Biochemist: A binder must pay for stripping water from polar groups while covering greasy ones, and this site mixes both with exposed backbone. What chemistry suits it? The target is an ATP-grasp domain-containing protein from Bacillales.

Target sequence: MIQRGIHLLKYKGRLIDLRVMVQKNVKGKWEPTGEIGRIGHHAKFVTNVCKGGTSKPVELLLETKVDDRKAFKQKLRRLGLQTAYQLNRTFKSLNEIGMDVGVDRNLKLWIIEVNTRPAIYGFKSLRDKSIYKKISRYQKRYAKR

Starting 63-residue minibinder: EDRLEIYQPTIAEFAQLIKQNGTEEARKEFERRVKELIKQMPEDEAEEIEEYAKYMLAKFERR

Structure prediction before any mutation:
């Protein structure tokens, strides 16, 4: 349990995390394909946010807490790429991950969980529909294999 | 901290092995690899990484 010196951010009293999708493109290279914020149930300390939570844009959940949002998203994507590369060394048939990331009060990132068969439904809630369409298109490619 | 961010993907990989295998031997190997990883780190940095590794390990002990 992350509680010694680690204070994860909350939104209106509920824990939040960030879902980062990283997927292999047609060239076989890992590519971050989307990010979304998730708001957990108040009663749960560690987020299974996708089972009862609400999806929101990352920027909305971090609004006044991040001075340089572009740099923060680049850091988030870099962590996702590094994680995909690392897992792929051991899991050779891996095509995608859904990485769940906690954020502490110092804006430090903490990988909470990595899903190798990630659900993507929450991305439908984003205003930019191209994000879900891209992620879904990549998943359909892997299913034909 | 930057060092912890560098090693988080490695610890996530170790945890993924436990998630897929779920054996006592995998758990002991996870703990051994974490200890080796932090062997030459400053104590405060090692403690932070150990705390994180313990958290990651606990997530998968229940199945």
């Amino acid at each position: 349990m992350i509680q010694r010196g680690i204070h994860l951010l909350k939104y209106k009293g509920r824990l939040i995390d960030l879902r980062v999708m990283v997927q292999k493109n047609v060239k076989g290279k890992w590519e971050p394909t989307g990010e979304i914020g998730r708001i957990g149930h108040h009663a749960k300390f560690v987020t299974n946010v996708c089972k009862g939570g609400t999806s929101k844009p990352v920027e909305l959940l971090l609004e006044t807490k991040v001075d340089d949002r572009k740099a923060f998203k680049q850091k988030l994507r870099r962590l996702g790429l590094q994680t995909a590369y690392q897992l792929n060394r051991t899991f050779k048939s891996l095509n995608e991950i859904g990485m769940d990331v906690g954020v502490d009060r110092n804006l430090k990132l903490w990988i909470i969980e990595v899903n190798t068969r990630p659900a993507i439904y929450g991305f439908k809630s984003l205003r930019d529909k191209s994000i879900y369409k891209k992620i879904s298109r990549y998943q359909k490619r892997y299913a034909k294999r | 901290e930057d060092r912890l961010e560098i090693y988080q993907p490695t610890i996530a990989e170790f945890a993924q092995l436990i998630k897929q295998n779920g054996t006592e031997e995998a758990r002991k190997e996870f703990e051994r690899r974490v200890k080796e990883l932090i062997k030459q780190m400053p104590e405060d940095e090692a403690e932070e990484i150990e705390e994180y590794a313990k958290y990651m390990l606990a997530k998968f002990e229940r199945r």

Structural biologist: Every structure and outcome here is a computed prediction, with nothing measured at the bench. Each trial mutates the reference, meaning the best binder so far.

Biochemist: What comes of A to S at position 12, Q to S at 16, Q to M at 20 and E to F at 48?

Structural biologist: The set is predicted to weaken binding. In the reference's helix 1, A12 touches target I111, and Q16 and Q20 touch target F91. In helix 3, E48 pairs with target K108. The variant cannot be placed reliably, so the cause is unclear.

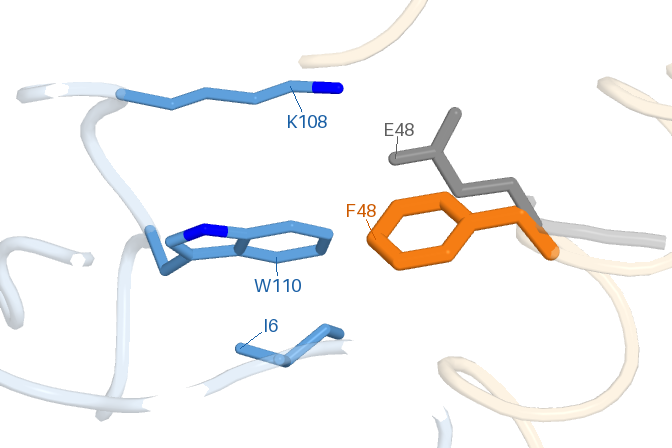
E to F at position 48, overlaid on the reference pose, with the old side chain gray, the new orange, and target I6, K108 and W110 blue. Only one of the repeated predictions is pictured each time, with dashes for its possible hydrogen bonds; the text counts only contacts that most of the models share.

Biochemist: And L to F at position 4 with Y to F at 52?

Structural biologist: Predicted binding weakens sharply, with no dependable placement. Both original residues touch target W110, and Y52 hydrogen-bonds to the target's I111 backbone. Losing that hydroxyl may matter, though neither mutation is isolated.

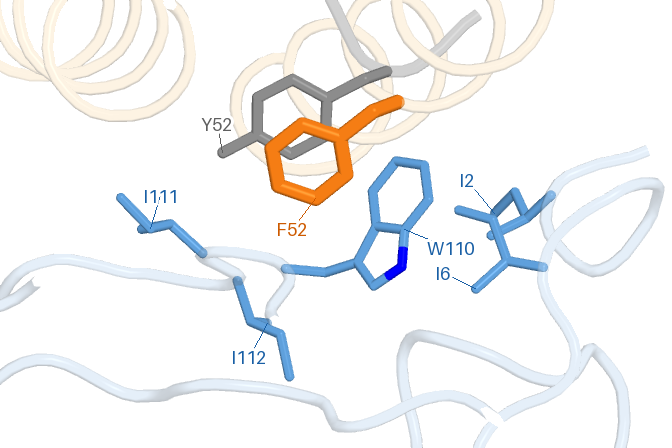
Y to F at position 52, with target W110 and I111.

Biochemist: What about Q to Y at position 8, E to S at 13, E to Q at 51 and M to I at 56?

Structural biologist: These are predicted to weaken binding, and the placement is uncertain. Binder Q8 hydrogen-bonds to the backbone of target L109 and I111, and E13 to target Q86 and T90. The other two only graze the target, so I suspect those bonds are missed.

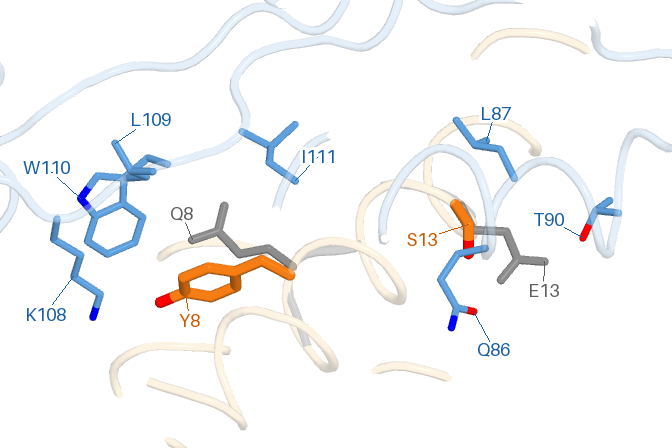
Q to Y at position 8 and E to S at 13, with target Q86, T90, L109 and I111.

Biochemist: How do Y to M at position 55 and K to R at 59 fare?

Structural biologist: They are predicted to strengthen binding and enter the reference. In helix 3, M55 keeps contact with target I2 but loses V46. R59 still rests against target I112 and adds a hydrogen bond to its backbone, a plausible benefit of arginine's extra donors.

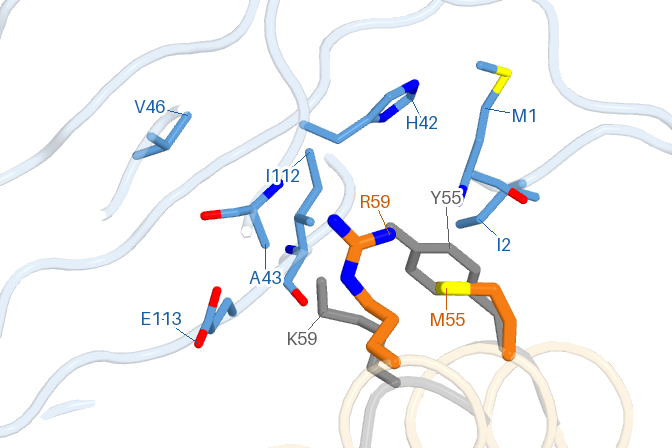
K to R at position 59 and Y to M at 55, with target I2, V46 and I112.

Biochemist: And P to I at position 9 with E to L at 48?

Structural biologist: Modelled binding strengthens, so both carry forward. I9 meets the same target helix residues as proline: L79, Q82, T83 and Q86. E48 has no stable partner in this reference, whereas L48 reaches target I6 and W110. Added hydrophobic burial or a more regular helix 1 could contribute.

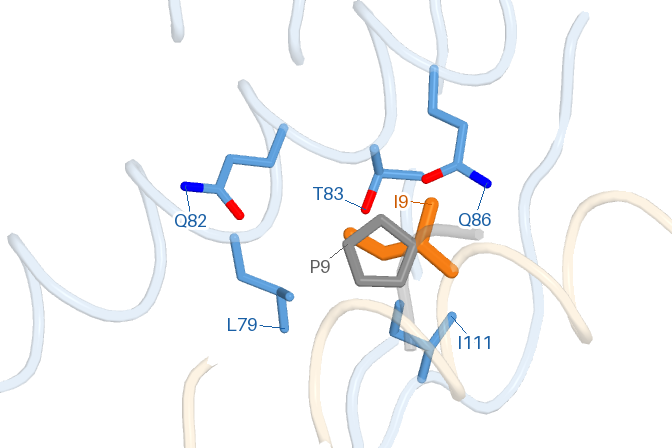
P to I at position 9, with target L79, Q82, T83 and Q86.

Biochemist: What follows from E to D at position 5 and R to Q at 62?

Structural biologist: Predicted binding is essentially unchanged, and the reference stays. D5 still touches target L79. Position 62 loses target F45, while binder Q16 gains a hydrogen bond to the target's V114 backbone.

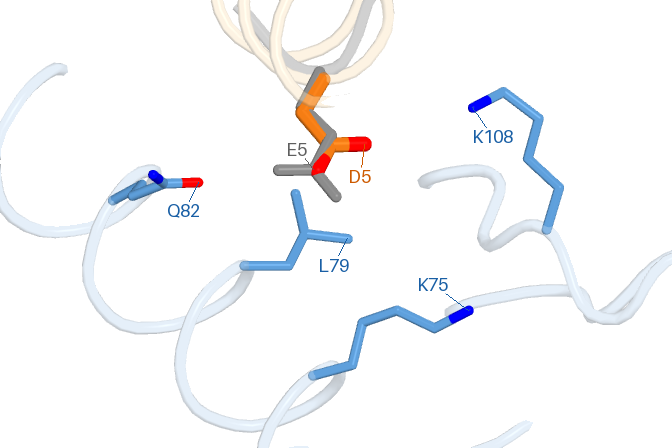
E to D at position 5, with target K75 and L79.

Biochemist: Take E to K at position 13, Y to N at 52, K to E at 54 and R to S at 62.

Structural biologist: Together they are predicted to strengthen binding greatly, giving a new reference. K13 hydrogen-bonds to target T90, and the smaller N52 preserves the bond to the target's I111 backbone. E54 and S62 make little contact. Elsewhere, binder M56 settles against target I111, and R59 pairs with target D17, despite approaching the target's positive R38. No single mutation can take the credit.

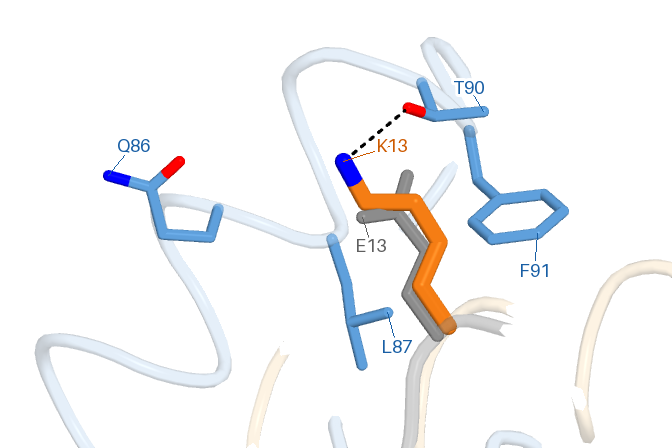
E to K at position 13, with target Q86, L87 and T90.

Biochemist: What about Q to I at position 8 and I to N at 9?

Structural biologist: Expected binding weakens greatly, and no reliable arrangement emerges. Isoleucine cannot supply Q8's hydrogen bonds, and asparagine makes a hydrophobic contact polar. Either could hurt.

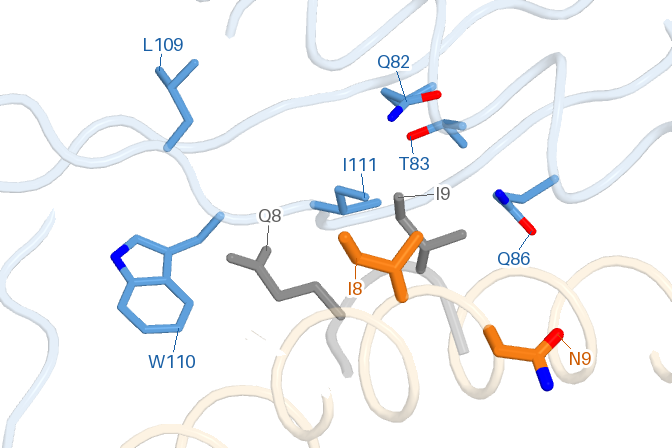
Q to I at position 8 and I to N at 9, overlaid on the reference pose, with target T83, L109 and I111.

Biochemist: And Q to V at position 8 alone?

Structural biologist: That is also predicted to weaken binding greatly, leaving the placement unresolved. Like tyrosine and isoleucine, valine lacks the side-chain amide, which suggests that glutamine's bonds to the target strand anchor helix 1.

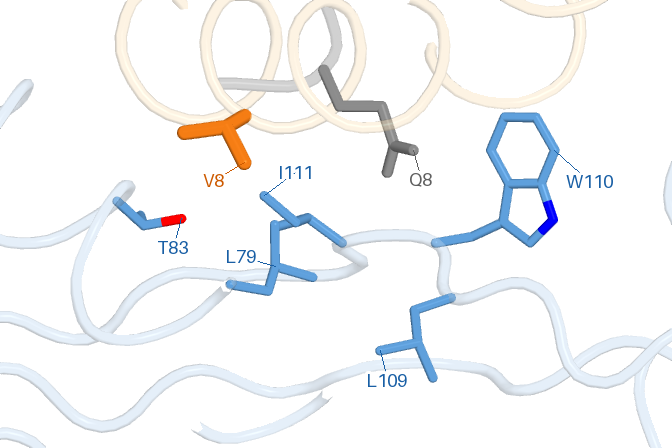
Q to V at position 8, overlaid on the reference pose, with target L109, W110 and I111.

Biochemist: How about E to A at position 47 and A to S at 58?

Structural biologist: Predicted binding holds about level, so neither is kept. E47 only brushes target R4. Position 58 loses target F45, and binder R63 loses its bond to target N115, so those contacts seem dispensable here.

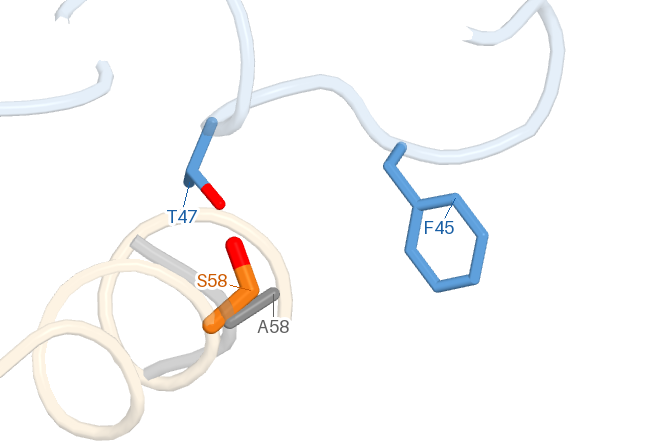
A to S at position 58, with target F45 and T47.

Biochemist: What does M to S at position 55 do?

Structural biologist: It is predicted to weaken binding severely. In this reference, M55 lies against target I6, L8 and F45. Small, polar serine probably cannot cover that greasy patch, although the variant has no trustworthy placement to inspect.

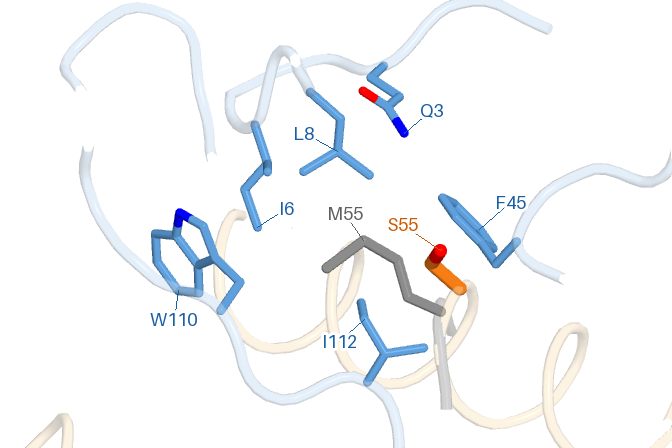
M to S at position 55, overlaid on the reference pose, with target I6, L8 and F45.

Biochemist: Consider L to F at position 4, M to A at 56, A to I at 58 and S to E at 62.

Structural biologist: Modelled binding weakens greatly. F4 gains target K108 and W110, but A56 gives up most of methionine's contact with target I111 and I112, while I58 and E62 merely skim the surface. The lost packing may outweigh the gain.

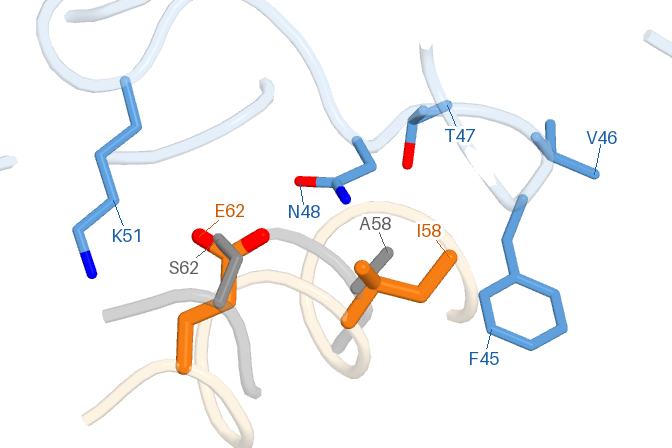
S to E at position 62 and A to I at 58, with target F45, V46 and K51.

Biochemist: And A to N at position 12 with A to I at 58?

Structural biologist: A large weakening of binding is predicted. A12 sits near target I111 and V114, and A58 against target F45. Larger side chains might crowd these spots, but without a reliable placement that is conjecture.

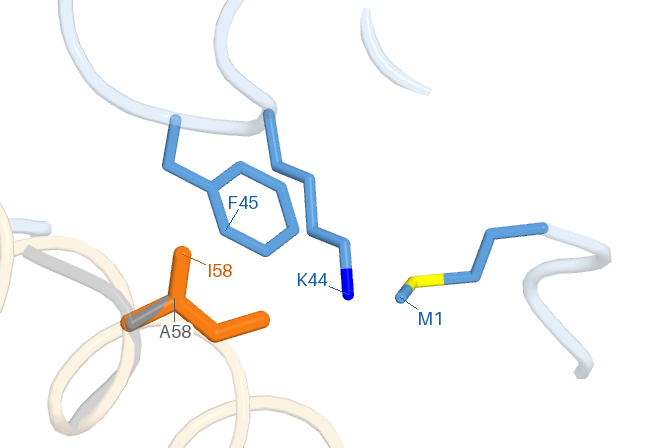
A to I at position 58, overlaid on the reference pose, with target K44 and F45.

Biochemist: What about E to L at position 1?

Structural biologist: It is predicted to strengthen binding and joins the reference. The terminal glutamate has no lasting contact, while leucine rests on target Q82. Binder D2 gains a salt bridge to target K108, which binder L4 now touches. This end seems better seated, although K13 loses target T90.

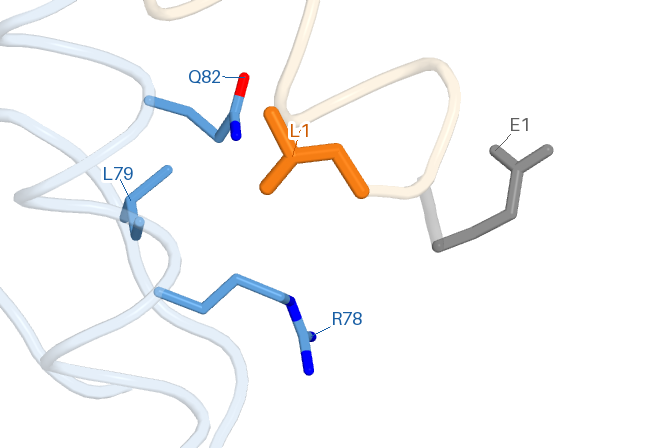
E to L at position 1, with the old binder overlaid on the new pose beside target R78, L79 and Q82.

Biochemist: How do M to L at position 56 and R to K at 59 compare?

Structural biologist: They weaken predicted binding. L56 retains target I111 and I112. However, the reference's R59 now forms salt bridges with target D17, D100 and E113, whereas lysine only leans on E113. Arginine's broad guanidinium probably spans this acidic cluster better.

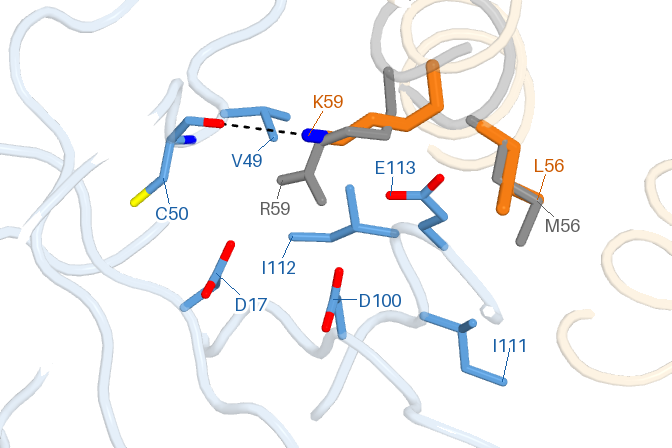
R to K at position 59 and M to L at 56, with target D17, D100, I112 and E113.

Biochemist: Take L to P at position 4, E to A at 5, A to L at 58 and R to A at 59.

Structural biologist: Binding is predicted to weaken sharply. A59 cannot bridge the acids, P4 loses target K108, A5 hardly reaches target L79, and L58 loses target T47. New contacts with target R4 and G5 apparently fail to compensate.

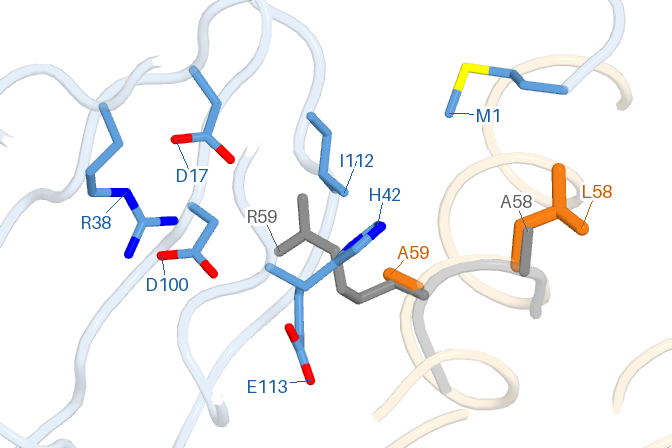
R to A at position 59 and A to L at 58, with target D17, D100 and E113.

Biochemist: And K to L at position 13 with M to Y at 56?

Structural biologist: The pair is predicted to weaken binding greatly. L13 touches target L87 and T90 instead of Q86 and L87. Y56 keeps methionine's partners and adds target E113, which loses its salt bridge to binder K19. Tyrosine may disturb that pairing, but the contacts don't fully explain the drop.

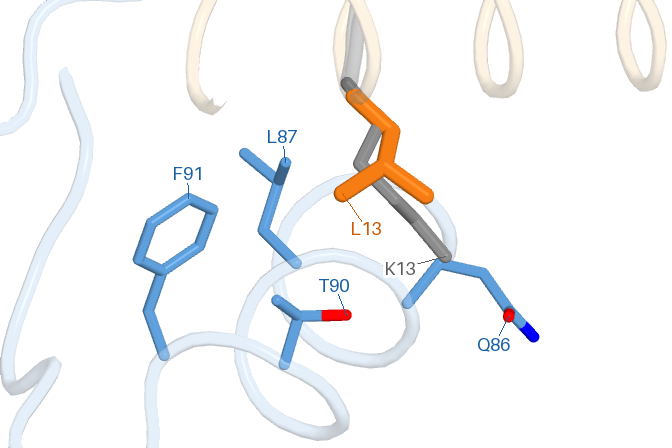
K to L at position 13, with target Q86, L87 and T90.

Biochemist: Which design comes out best?

Structural biologist: The reference that gains L1, with far stronger predicted binding than the start and a confidently modelled interface.

Its sequence: LDRLEIYQITIAKFAQLIKQNGTEEARKEFERRVKELIKQMPEDEAELIEENAEMMLARFESR

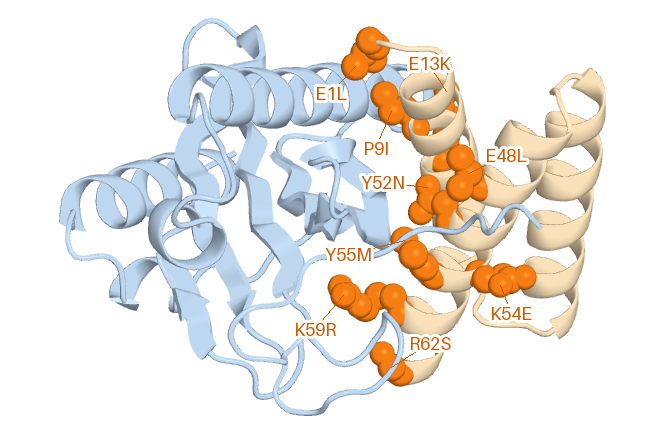
The final complex, with the target pale blue, the binder pale orange and side chains that differ from the start as orange spheres.

Biochemist: So what does this target want?

Structural biologist: The predictions favor hydrogen bonds to its exposed strand, from binder Q8 and a side chain such as N52, surrounded by hydrophobic contacts from binder I9, L48, M55 and M56. They also favor arginine at 59 facing the target's acids, K19 pairing with target E113, and leucine at 1. Only positions 1, 8 and 55 are backed by single mutations. Avoid removing the amide at 8 or making 55 small and polar, and, less certainly, avoid replacing R59 or M56 or adding bulk at 12 and 58.